# Design review: a nanobody against the DUSP5 rhodanese domain

The target was the rhodanese domain of human dual specificity protein phosphatase 5.

Target sequence: AAARCVVLDCRPYLAFAASNVRGSLNVNLNSVVLRRARGGAVSARYVLPDEAARARLLQEGGGGVAAVVVLDQGSRHWQKLREESAARVVLTSLLACLPAGPRVYFLKGGYETFYSEYPECCV

Starting nanobody, numbered sequentially along the chain: QVQLQESGGGLVQPGSSLRLSCAASGFNFDKSNMHWVRQAPGKGPEWVSSIFAVFGVTNYATSVKGRFSISRDNPSKTLYLQMNSLRPEDSAVYYCAADGPDGVRSGGTDFAYRGQGTQVTVSS

Structure prediction before any mutation:
């Protein structure tokens, strides 16, 4: 069956490549994109670069996806994400473009907390 | 006690505009995500639009994008839906809805609070 949860990891590529949540996707927004976004929404192709995942999520009903989880290294509160934050741009972009169906979540404490609690789910 | 009261519905011709209002009380409106959902007879609920408390993000169902505009006025605790270029398929009971202050959700139709609704009928 198709995955019902999509995990978007906003950490830099090198951090992601070293260790990540099994099955997650790296969203690697460069500094030019982040500066232009100023914490706002960007085109879905920047935050969902995998074409298959993007096509599925943008279908009506989210293509059966129930949840999209966004994480960074260790932020605890999405309300405090600064304008230059990749996670803020990703959250804003998803909320602006996803259809009815999928719920967007922010992982409190980021990869740091997740790895400490669930190392068996990480690679 | 949470209350959501919609108003502004009516019978209009195709191509007309209407503005719906939703007066809210009994919860922290300023920190809540707010939504419009509609339901036509014999159909399930259909998400229309959302406005998120933080970041100011709005989102719309494809069927209404470009024609409808969601807004809020926090001082008066009022949610609005401006509906332009109305079509017969927009006919439905329109409900305003709120979810809790978690703040990070996409659309959907299973919200914590929902009002009684206001009827919109678009007919020749």
């Amino acid at each position: 069956a198709a995955a019902r949860c999509v995990v978007l990891d906003c950490r830099p590529y090198l951090a992601f490549a070293a260790s990540n949540v099994r099955g997650s996707l790296n969203v690697n927004l460069n500094s030019v994109v982040l500066r232009r976004a100023r914490g706002g929404a960007v085109s879905a192709r920047y935050v969902l670069p995998d074409e298959a995942a993007r096509a599925r999520l943008l279908q009506e009903g989210g293509g059966g996806v129930a949840a999209v989880v966004v994480l960074d290294q260790g932020s605890r509160h999405w309300q405090k994400l600064r304008e230059e934050s990749a996670a803020r741009v990703v959250l804003t972009s998803l909320l602006a473009c996803l259809p009815a169906g999928p719920r967007v979540y922010f992982l409190k404490g980021g990869y740091e907390t997740f790895y400490s609690e669930y190392p068996e789910c990480c690679v | 006690q949470v209350q959501l009261q919609e108003s502004g519905g009516g019978l209009v011709q195709p191509g007309s505009s209407l503005r719906l209002s939703c007066a809210a009380s009994g919860f922290n409106f300023d920190k809540s995500n707010m939504h419009w959902v509609r339901q036509a007879p014999g159909k399930g609920p259909e998400w229309v639009s959302s406005i998120f408390a933080v970041f100011g993000v709005t989102n719309y169902a494809t069927s209404v994008k470009g024609r409808f505009s969601i807004s809020r006025d926090n001082p008066s605790k009022t949610l609005y839906l401006q509906m332009n270029s109305l079509r017969p398929e927009d006919s439905a009971v329109y409900y305003c809805a709120a979810d809790g202050p978690d703040g990070v959700r996409s659309g959907g139709t299973d919200f914590a609070y929902r009002g009684q609704g206001t009827q919109v009928t678009v007919s020749s």

All structures and binding effects here were computed, and would need experiments to confirm them.

## 1. Arg105Asp

The binder's Arg105, in CDR3, lay against the target's Arg103, two positive charges side by side. Think of Arg105Asp as a predicted downgrade to binding. No reliable binding pose emerged. Reversing the charge might have created an attraction, so the site probably demanded more than charge pairing.

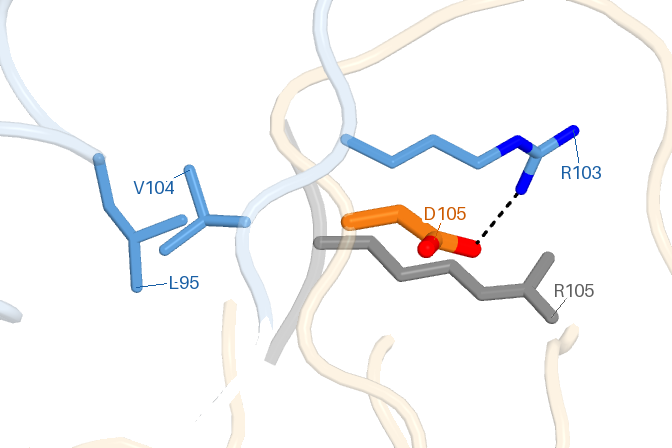
Arg105Asp (old side chain gray, new orange) with target Leu95, Arg103 and Val104 (blue). Only one of the repeated predictions is pictured each time, with dashes for its possible hydrogen bonds; the text counts only contacts that most of the models share.

## 2. Asp110Glu

Asp110, in CDR3, only grazed target Arg103. With Asp110Glu, the binder was predicted to bind much as before. The longer acid still only grazed that arginine, suggesting a peripheral position. Binder Asn59 and Ser106 lost hydrogen bonds to the target backbone at no evident cost.

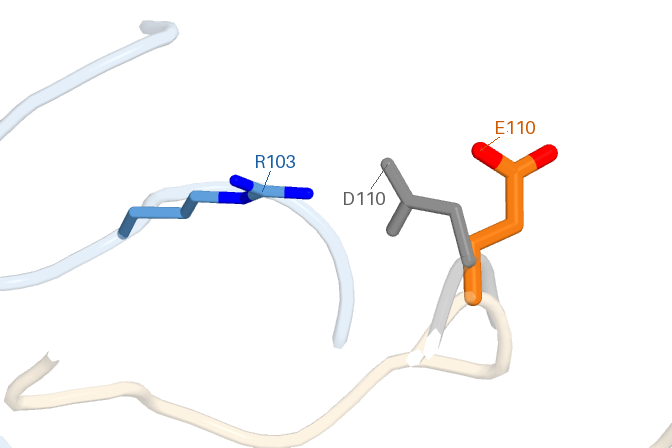
Asp110Glu with target Arg103.

## 3. Asn28Thr + Arg105Asn

Asn28, in CDR1, had no lasting target contact, while binder Arg105 leaned on target Arg103. As for this pair, predicted binding was essentially unaffected. Asn105 settled against target Leu95 and Val104, but binder Phe55 and Asn59 shed some packing, which may have offset any relief from charge repulsion.

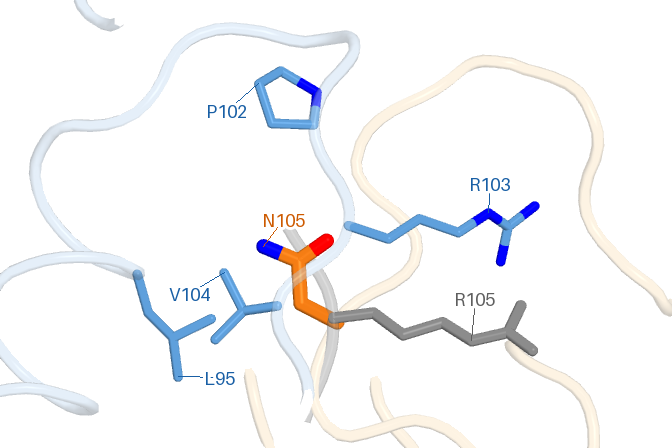
Arg105Asn with target Leu95, Pro102, Arg103 and Val104.

## 4. Thr58Ile + Asp102Leu

Thr58, in CDR2, brushed target Ala96, and Asp102, in CDR3, brushed target Trp78. For this mutant, expected binding was far weaker than that of the best design so far. It could not be placed dependably on the target. Such faint original contacts did not explain the loss, and neither swap could be singled out.

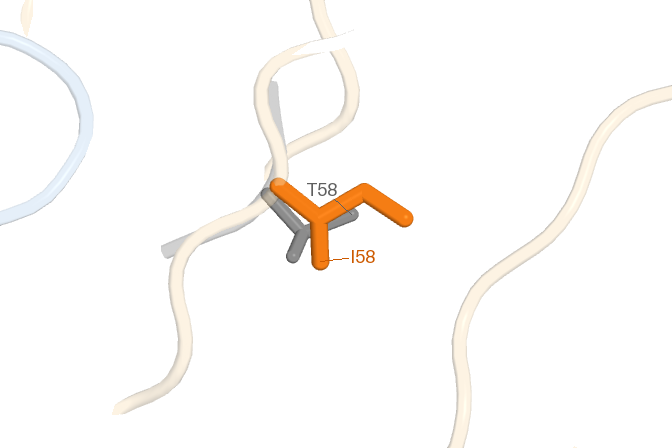
Thr58Ile, with no target residue near enough to draw.

## 5. Phe52Tyr

Phe52, in CDR2, rested on target Leu95. Carrying Phe52Tyr, the binder was about unchanged in predicted binding, and the swap was not kept. Tyr52 held the same contact amid small gains and losses elsewhere, suggesting that the ring did the work and the hydroxyl was merely tolerated.

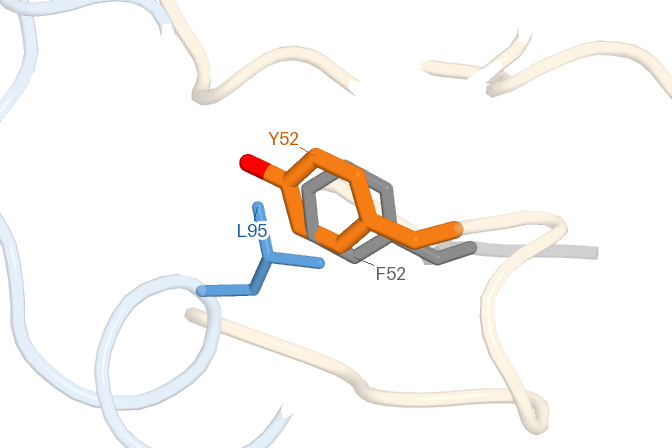
Phe52Tyr with target Leu95.

## 6. Val57Phe + Asn59Leu

In CDR2, Val57 fitted against Thr92, Leu95 and Ala96 on a target helix. Nearby, binder Asn59 touched the latter two and hydrogen-bonded to the backbone of target Leu95 and Leu98. Under these swaps, predicted binding was far worse, with no convincing pose. Phenylalanine may have crowded the helix, and leucine's side chain could not supply the amide's hydrogen bonds; either might have sufficed.

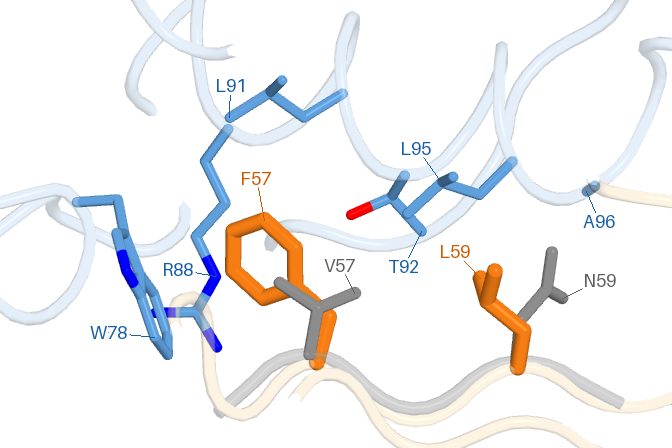
Val57Phe + Asn59Leu, binders overlaid, with target Trp78, Arg88, Leu91, Thr92, Leu95 and Ala96.

## 7. Phe55Glu + Ser106Val

Phe55, in CDR2, packed against target Trp78 and Arg88, and Ser106, in CDR3, hydrogen-bonded to the backbone of target Pro99. This pair was best regarded as a major downgrade to predicted binding. The complex became uncertain. Putting a charge on a largely hydrophobic patch was a plausible cause, though the lost serine hydroxyl could also have contributed.

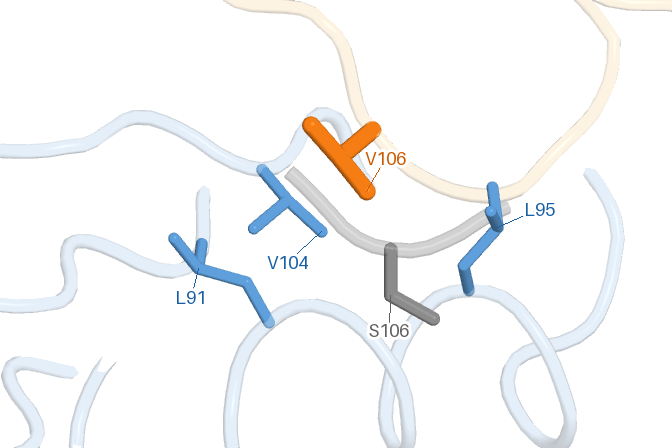
Ser106Val, binders overlaid, with target Leu91, Leu95 and Val104.

## 8. Val57Asp

Binder Val57 covered target Thr92, Leu95 and Ala96. With Val57Asp alone, the binder was predicted to bind far less readily. It found no trustworthy pose. Aspartate would probably have had to give up its surrounding water against this uncharged stretch of helix, with no opposite charge to compensate.

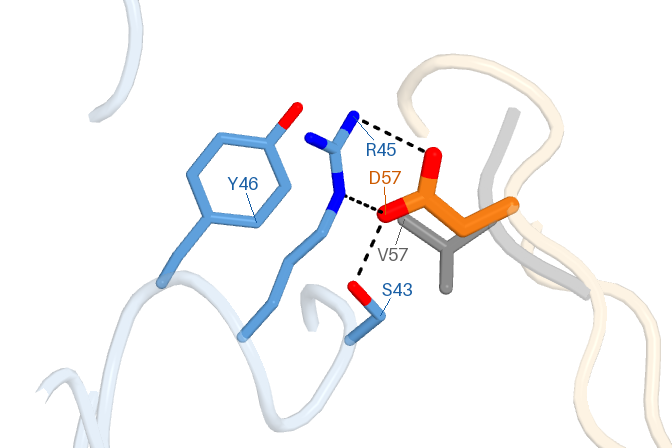
Val57Asp, binders overlaid, with target Ser43, Arg45 and Tyr46.

## 9. Asp102Ile + Ser106Tyr

Binder Asp102 skimmed target Trp78, and binder Ser106 bonded to the backbone of target Pro99. As for these swaps, predicted binding suffered badly, and the pose was unresolved. CDR3 may not have accommodated larger, more hydrophobic side chains here, but neither position was changed alone.

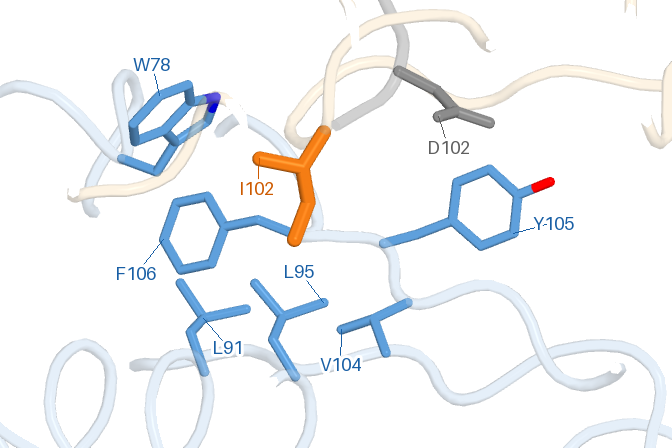
Asp102Ile, binders overlaid, with target Trp78, Leu91, Leu95, Val104, Tyr105 and Phe106.

## 10. Asp102Tyr + Asp110Glu

These CDR3 aspartates made glancing contact with target Trp78 and Arg103, respectively. For this mutant, binding was expected to be weaker than that of the best design so far. Tyr102 found no stable partner, and Glu110 stayed marginal. Since Asp110Glu alone had been neutral, Asp102Tyr was the likelier cause, perhaps through lost negative charge or altered loop shape.

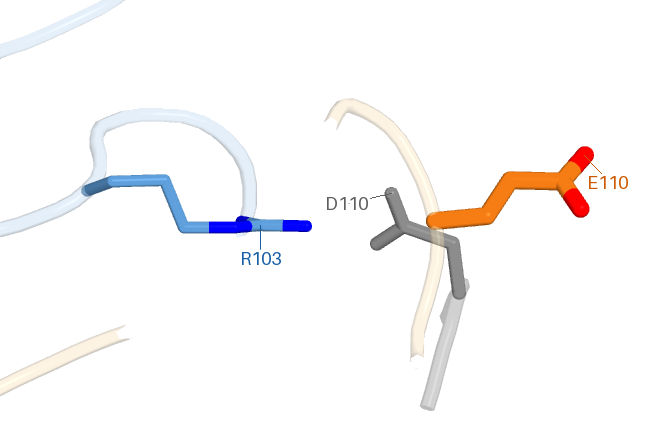
Asp110Glu with target Arg103.

## 11. Arg105Gln

Binder Arg105 sat beside the like-charged target Arg103. Carrying Arg105Gln, the binder was roughly level in predicted binding with the best design so far, still the starting sequence. Gln105 hydrogen-bonded to target Arg103, and CDR3 paired its backbone with target Val104 and Tyr105. As in mutant 3, lost packing at binder Phe55 and Asn59 may have cancelled the gains.

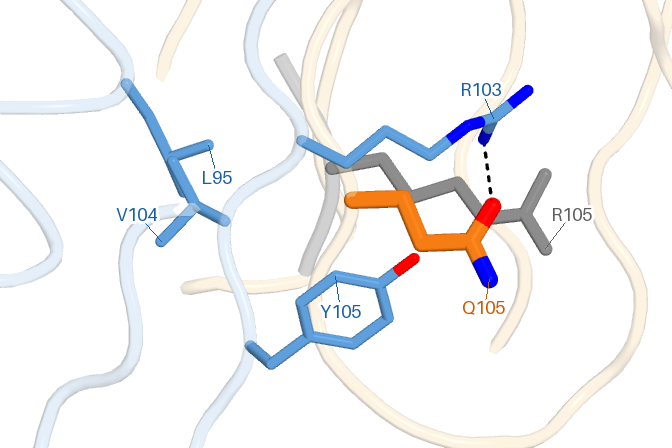
Arg105Gln with target Leu95, Arg103, Val104 and Tyr105.

## 12. Lys31Glu + Phe52Tyr

Lys31, in CDR1, made no consistent target contact, and binder Phe52 lay on target Leu95. Under this pair, predicted binding was better, and it became the best design so far.

Glu31 had no steady partner either, and Tyr52 stayed on target Leu95. Binder Phe55 and Val104 both reached target Leu91, the valine also met target Tyr105, and binder Arg105 no longer held its charge near target Arg103. Because Phe52Tyr alone had been neutral, Lys31Glu probably mattered, by itself or with the tyrosine, perhaps by complementing the target's net positive charge.

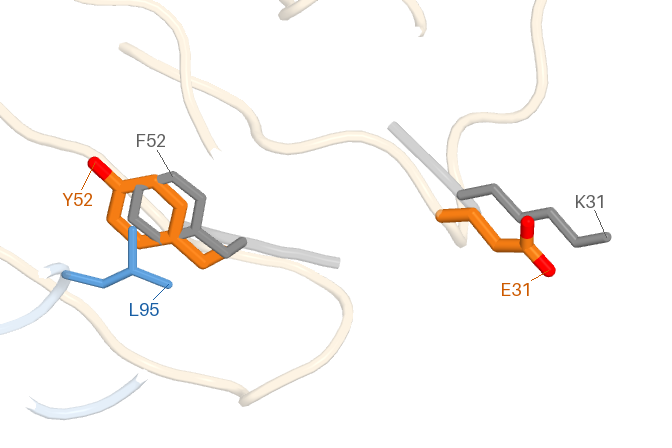
Lys31Glu + Phe52Tyr with target Leu95.

## 13. Asn33Ser

Asn33, in CDR1, had no persistent contact with the target. Asn33Ser amounted to a predicted downgrade to binding. Ser33 made no steady contact either, but binder Phe55 and Val104 slipped off target Leu91, and binder Arg105 again approached target Arg103. The asparagine may have supported the binding loops indirectly.

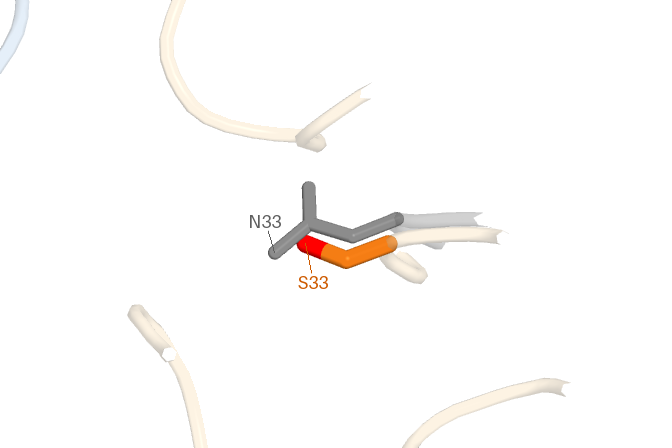
Asn33Ser, with no target residue near enough to draw.

## 14. Asn28Thr

Binder Asn28 lacked a regular partner on the target. With Asn28Thr, the binder was expected to bind about as before, and the swap was dropped. Thr28 likewise stayed out of the interface. A salt bridge appeared between binder Asp102 and target Arg103 without apparent benefit.

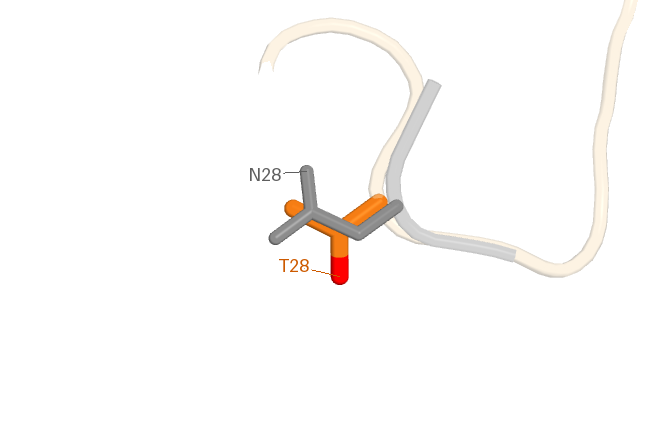
Asn28Thr, with no target residue near enough to draw.

## 15. Asn59Trp

Binder Asn59 touched target Ala96 and hydrogen-bonded to the backbone of target Leu95, Ala96 and Leu98. In the case of Asn59Trp, predicted binding suffered severely. No credible pose remained. The bulky indole probably could not fit where the small amide had bonded to the end of the helix.

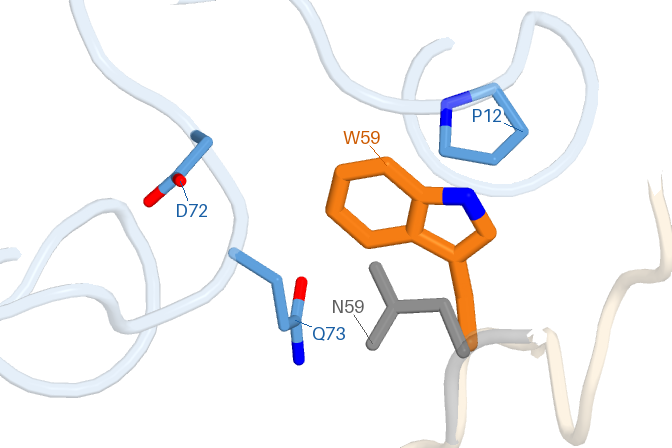
Asn59Trp, binders overlaid, with target Pro12, Asp72 and Gln73.

## 16. Val104Phe + Arg105Tyr

Binder Val104 nestled among target Trp78, Leu91, Leu95, Val104 and Tyr105. Binder Arg105 touched target Leu95 and Val104 and bonded to the backbone of target Pro99 and Pro102. For this mutant, expected binding was weaker than that of the best design so far.

Phe104 kept its backbone pairing with target Val104 but lost target Leu91 and Tyr105. The new tyrosine lay on target Arg103 and Tyr105, without the arginine's hydrogen bonds. Either ring may have fitted poorly.

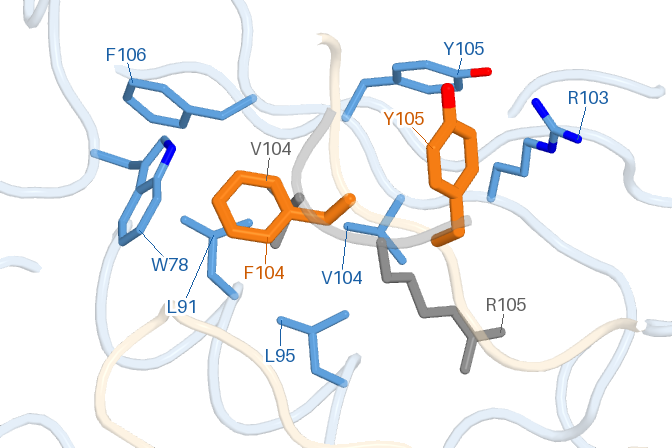
Val104Phe + Arg105Tyr with target Trp78, Leu91, Leu95, Arg103, Val104, Tyr105 and Phe106.

## 17. Asp30Ser + Pro101Ala

Neither Asp30 in CDR1 nor Pro101 in CDR3 steadily engaged the target. Carrying both swaps, the binder was improved in predicted binding and became the best design so far. The contacts were unchanged and offered no explanation. Removing the proline may have relaxed CDR3, but the swaps were not separated.

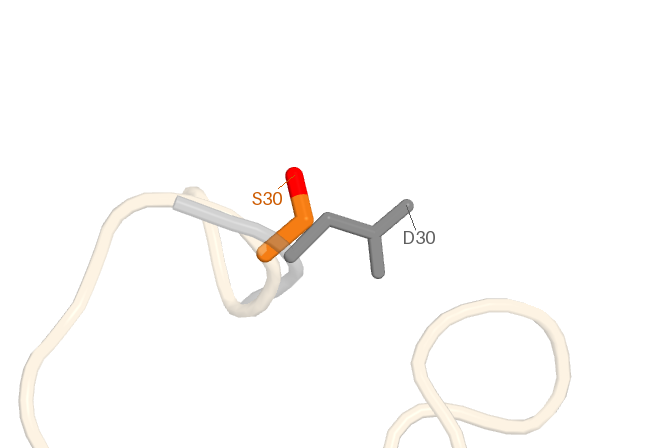
Asp30Ser, with no target residue near enough to draw.

## 18. Phe55Leu

Binder Phe55 lay against target Trp78, Arg88 and Leu91. Under Phe55Leu, predicted binding was better, and the swap was carried forward. Leu55 kept those partners and added target Leu95. Binder Arg105 and Gly108 gained hydrogen bonds to the backbone of target Leu98 and Gly101, respectively. The smaller hydrophobic side chain probably let both loops seat more closely.

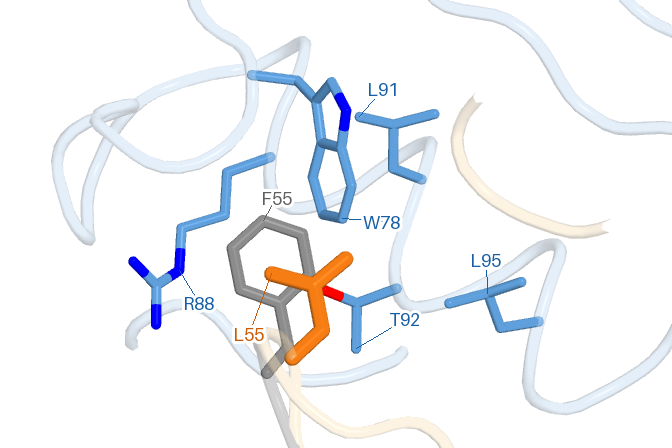
Phe55Leu with target Trp78, Arg88, Leu91, Thr92 and Leu95.

## 19. Asn59Phe + Gly103Ile

Binder Asn59 bonded to the backbone of target Leu95 and Leu98, while Gly103, in CDR3, lightly touched target Trp78, Val104 and Tyr105. Think of this pair as a steep predicted downgrade, which left no dependable pose. Losing the amide was a likely cause, consistent with the other Asn59 mutants, though isoleucine may also have crowded CDR3.

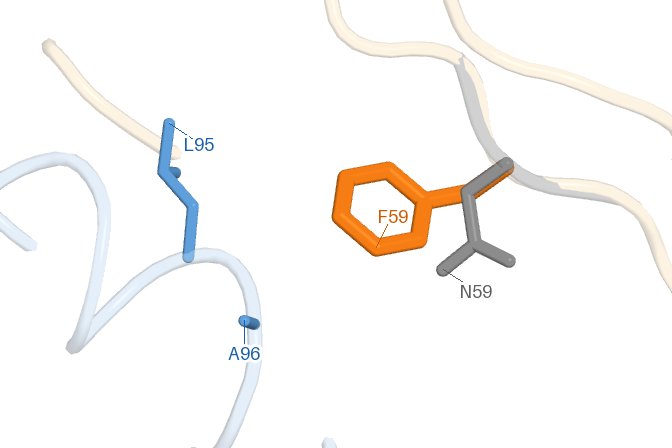
Asn59Phe, binders overlaid, with target Leu95 and Ala96.

## The best design and what the target favored

Mutant 18 was the best overall, carrying Asp30Ser + Lys31Glu + Phe52Tyr + Phe55Leu + Pro101Ala. It was predicted to bind far better than the starting nanobody, with a confidently modelled interface.

Final sequence: QVQLQESGGGLVQPGSSLRLSCAASGFNFSESNMHWVRQAPGKGPEWVSSIYAVLGVTNYATSVKGRFSISRDNPSKTLYLQMNSLRPEDSAVYYCAADGADGVRSGGTDFAYRGQGTQVTVSS

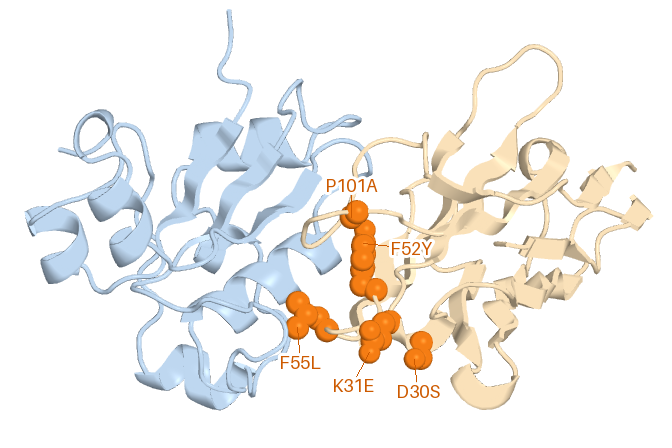
The final complex, target pale blue and binder pale orange, with side chains that differ from the start as orange spheres.

The predictions favored compact hydrophobic side chains at binder Val54, Leu55, Val57 and Val104, covering the target surface around Trp78, Leu91, Leu95 and Ala96. Either phenylalanine or tyrosine served at binder position 52, and framework Trp47 rested on target Ala100. Beside this patch, they favored hydrogen bonds to the target backbone from binder Asn59 and from Val104, Arg105 and Gly108 in CDR3. Neutral amides were tolerated at binder position 105 in the starting design.

The predictions argued against aspartate at binder position 57 or 105, bulky hydrophobic replacements for Asn59, and serine in place of Asn33. On the weaker evidence of paired swaps, they also disfavored an acid at binder position 55 and larger or more hydrophobic residues across 102 to 106. Both retained pairs involved residues outside the interface, so the loop positions behind the contacts also deserved attention.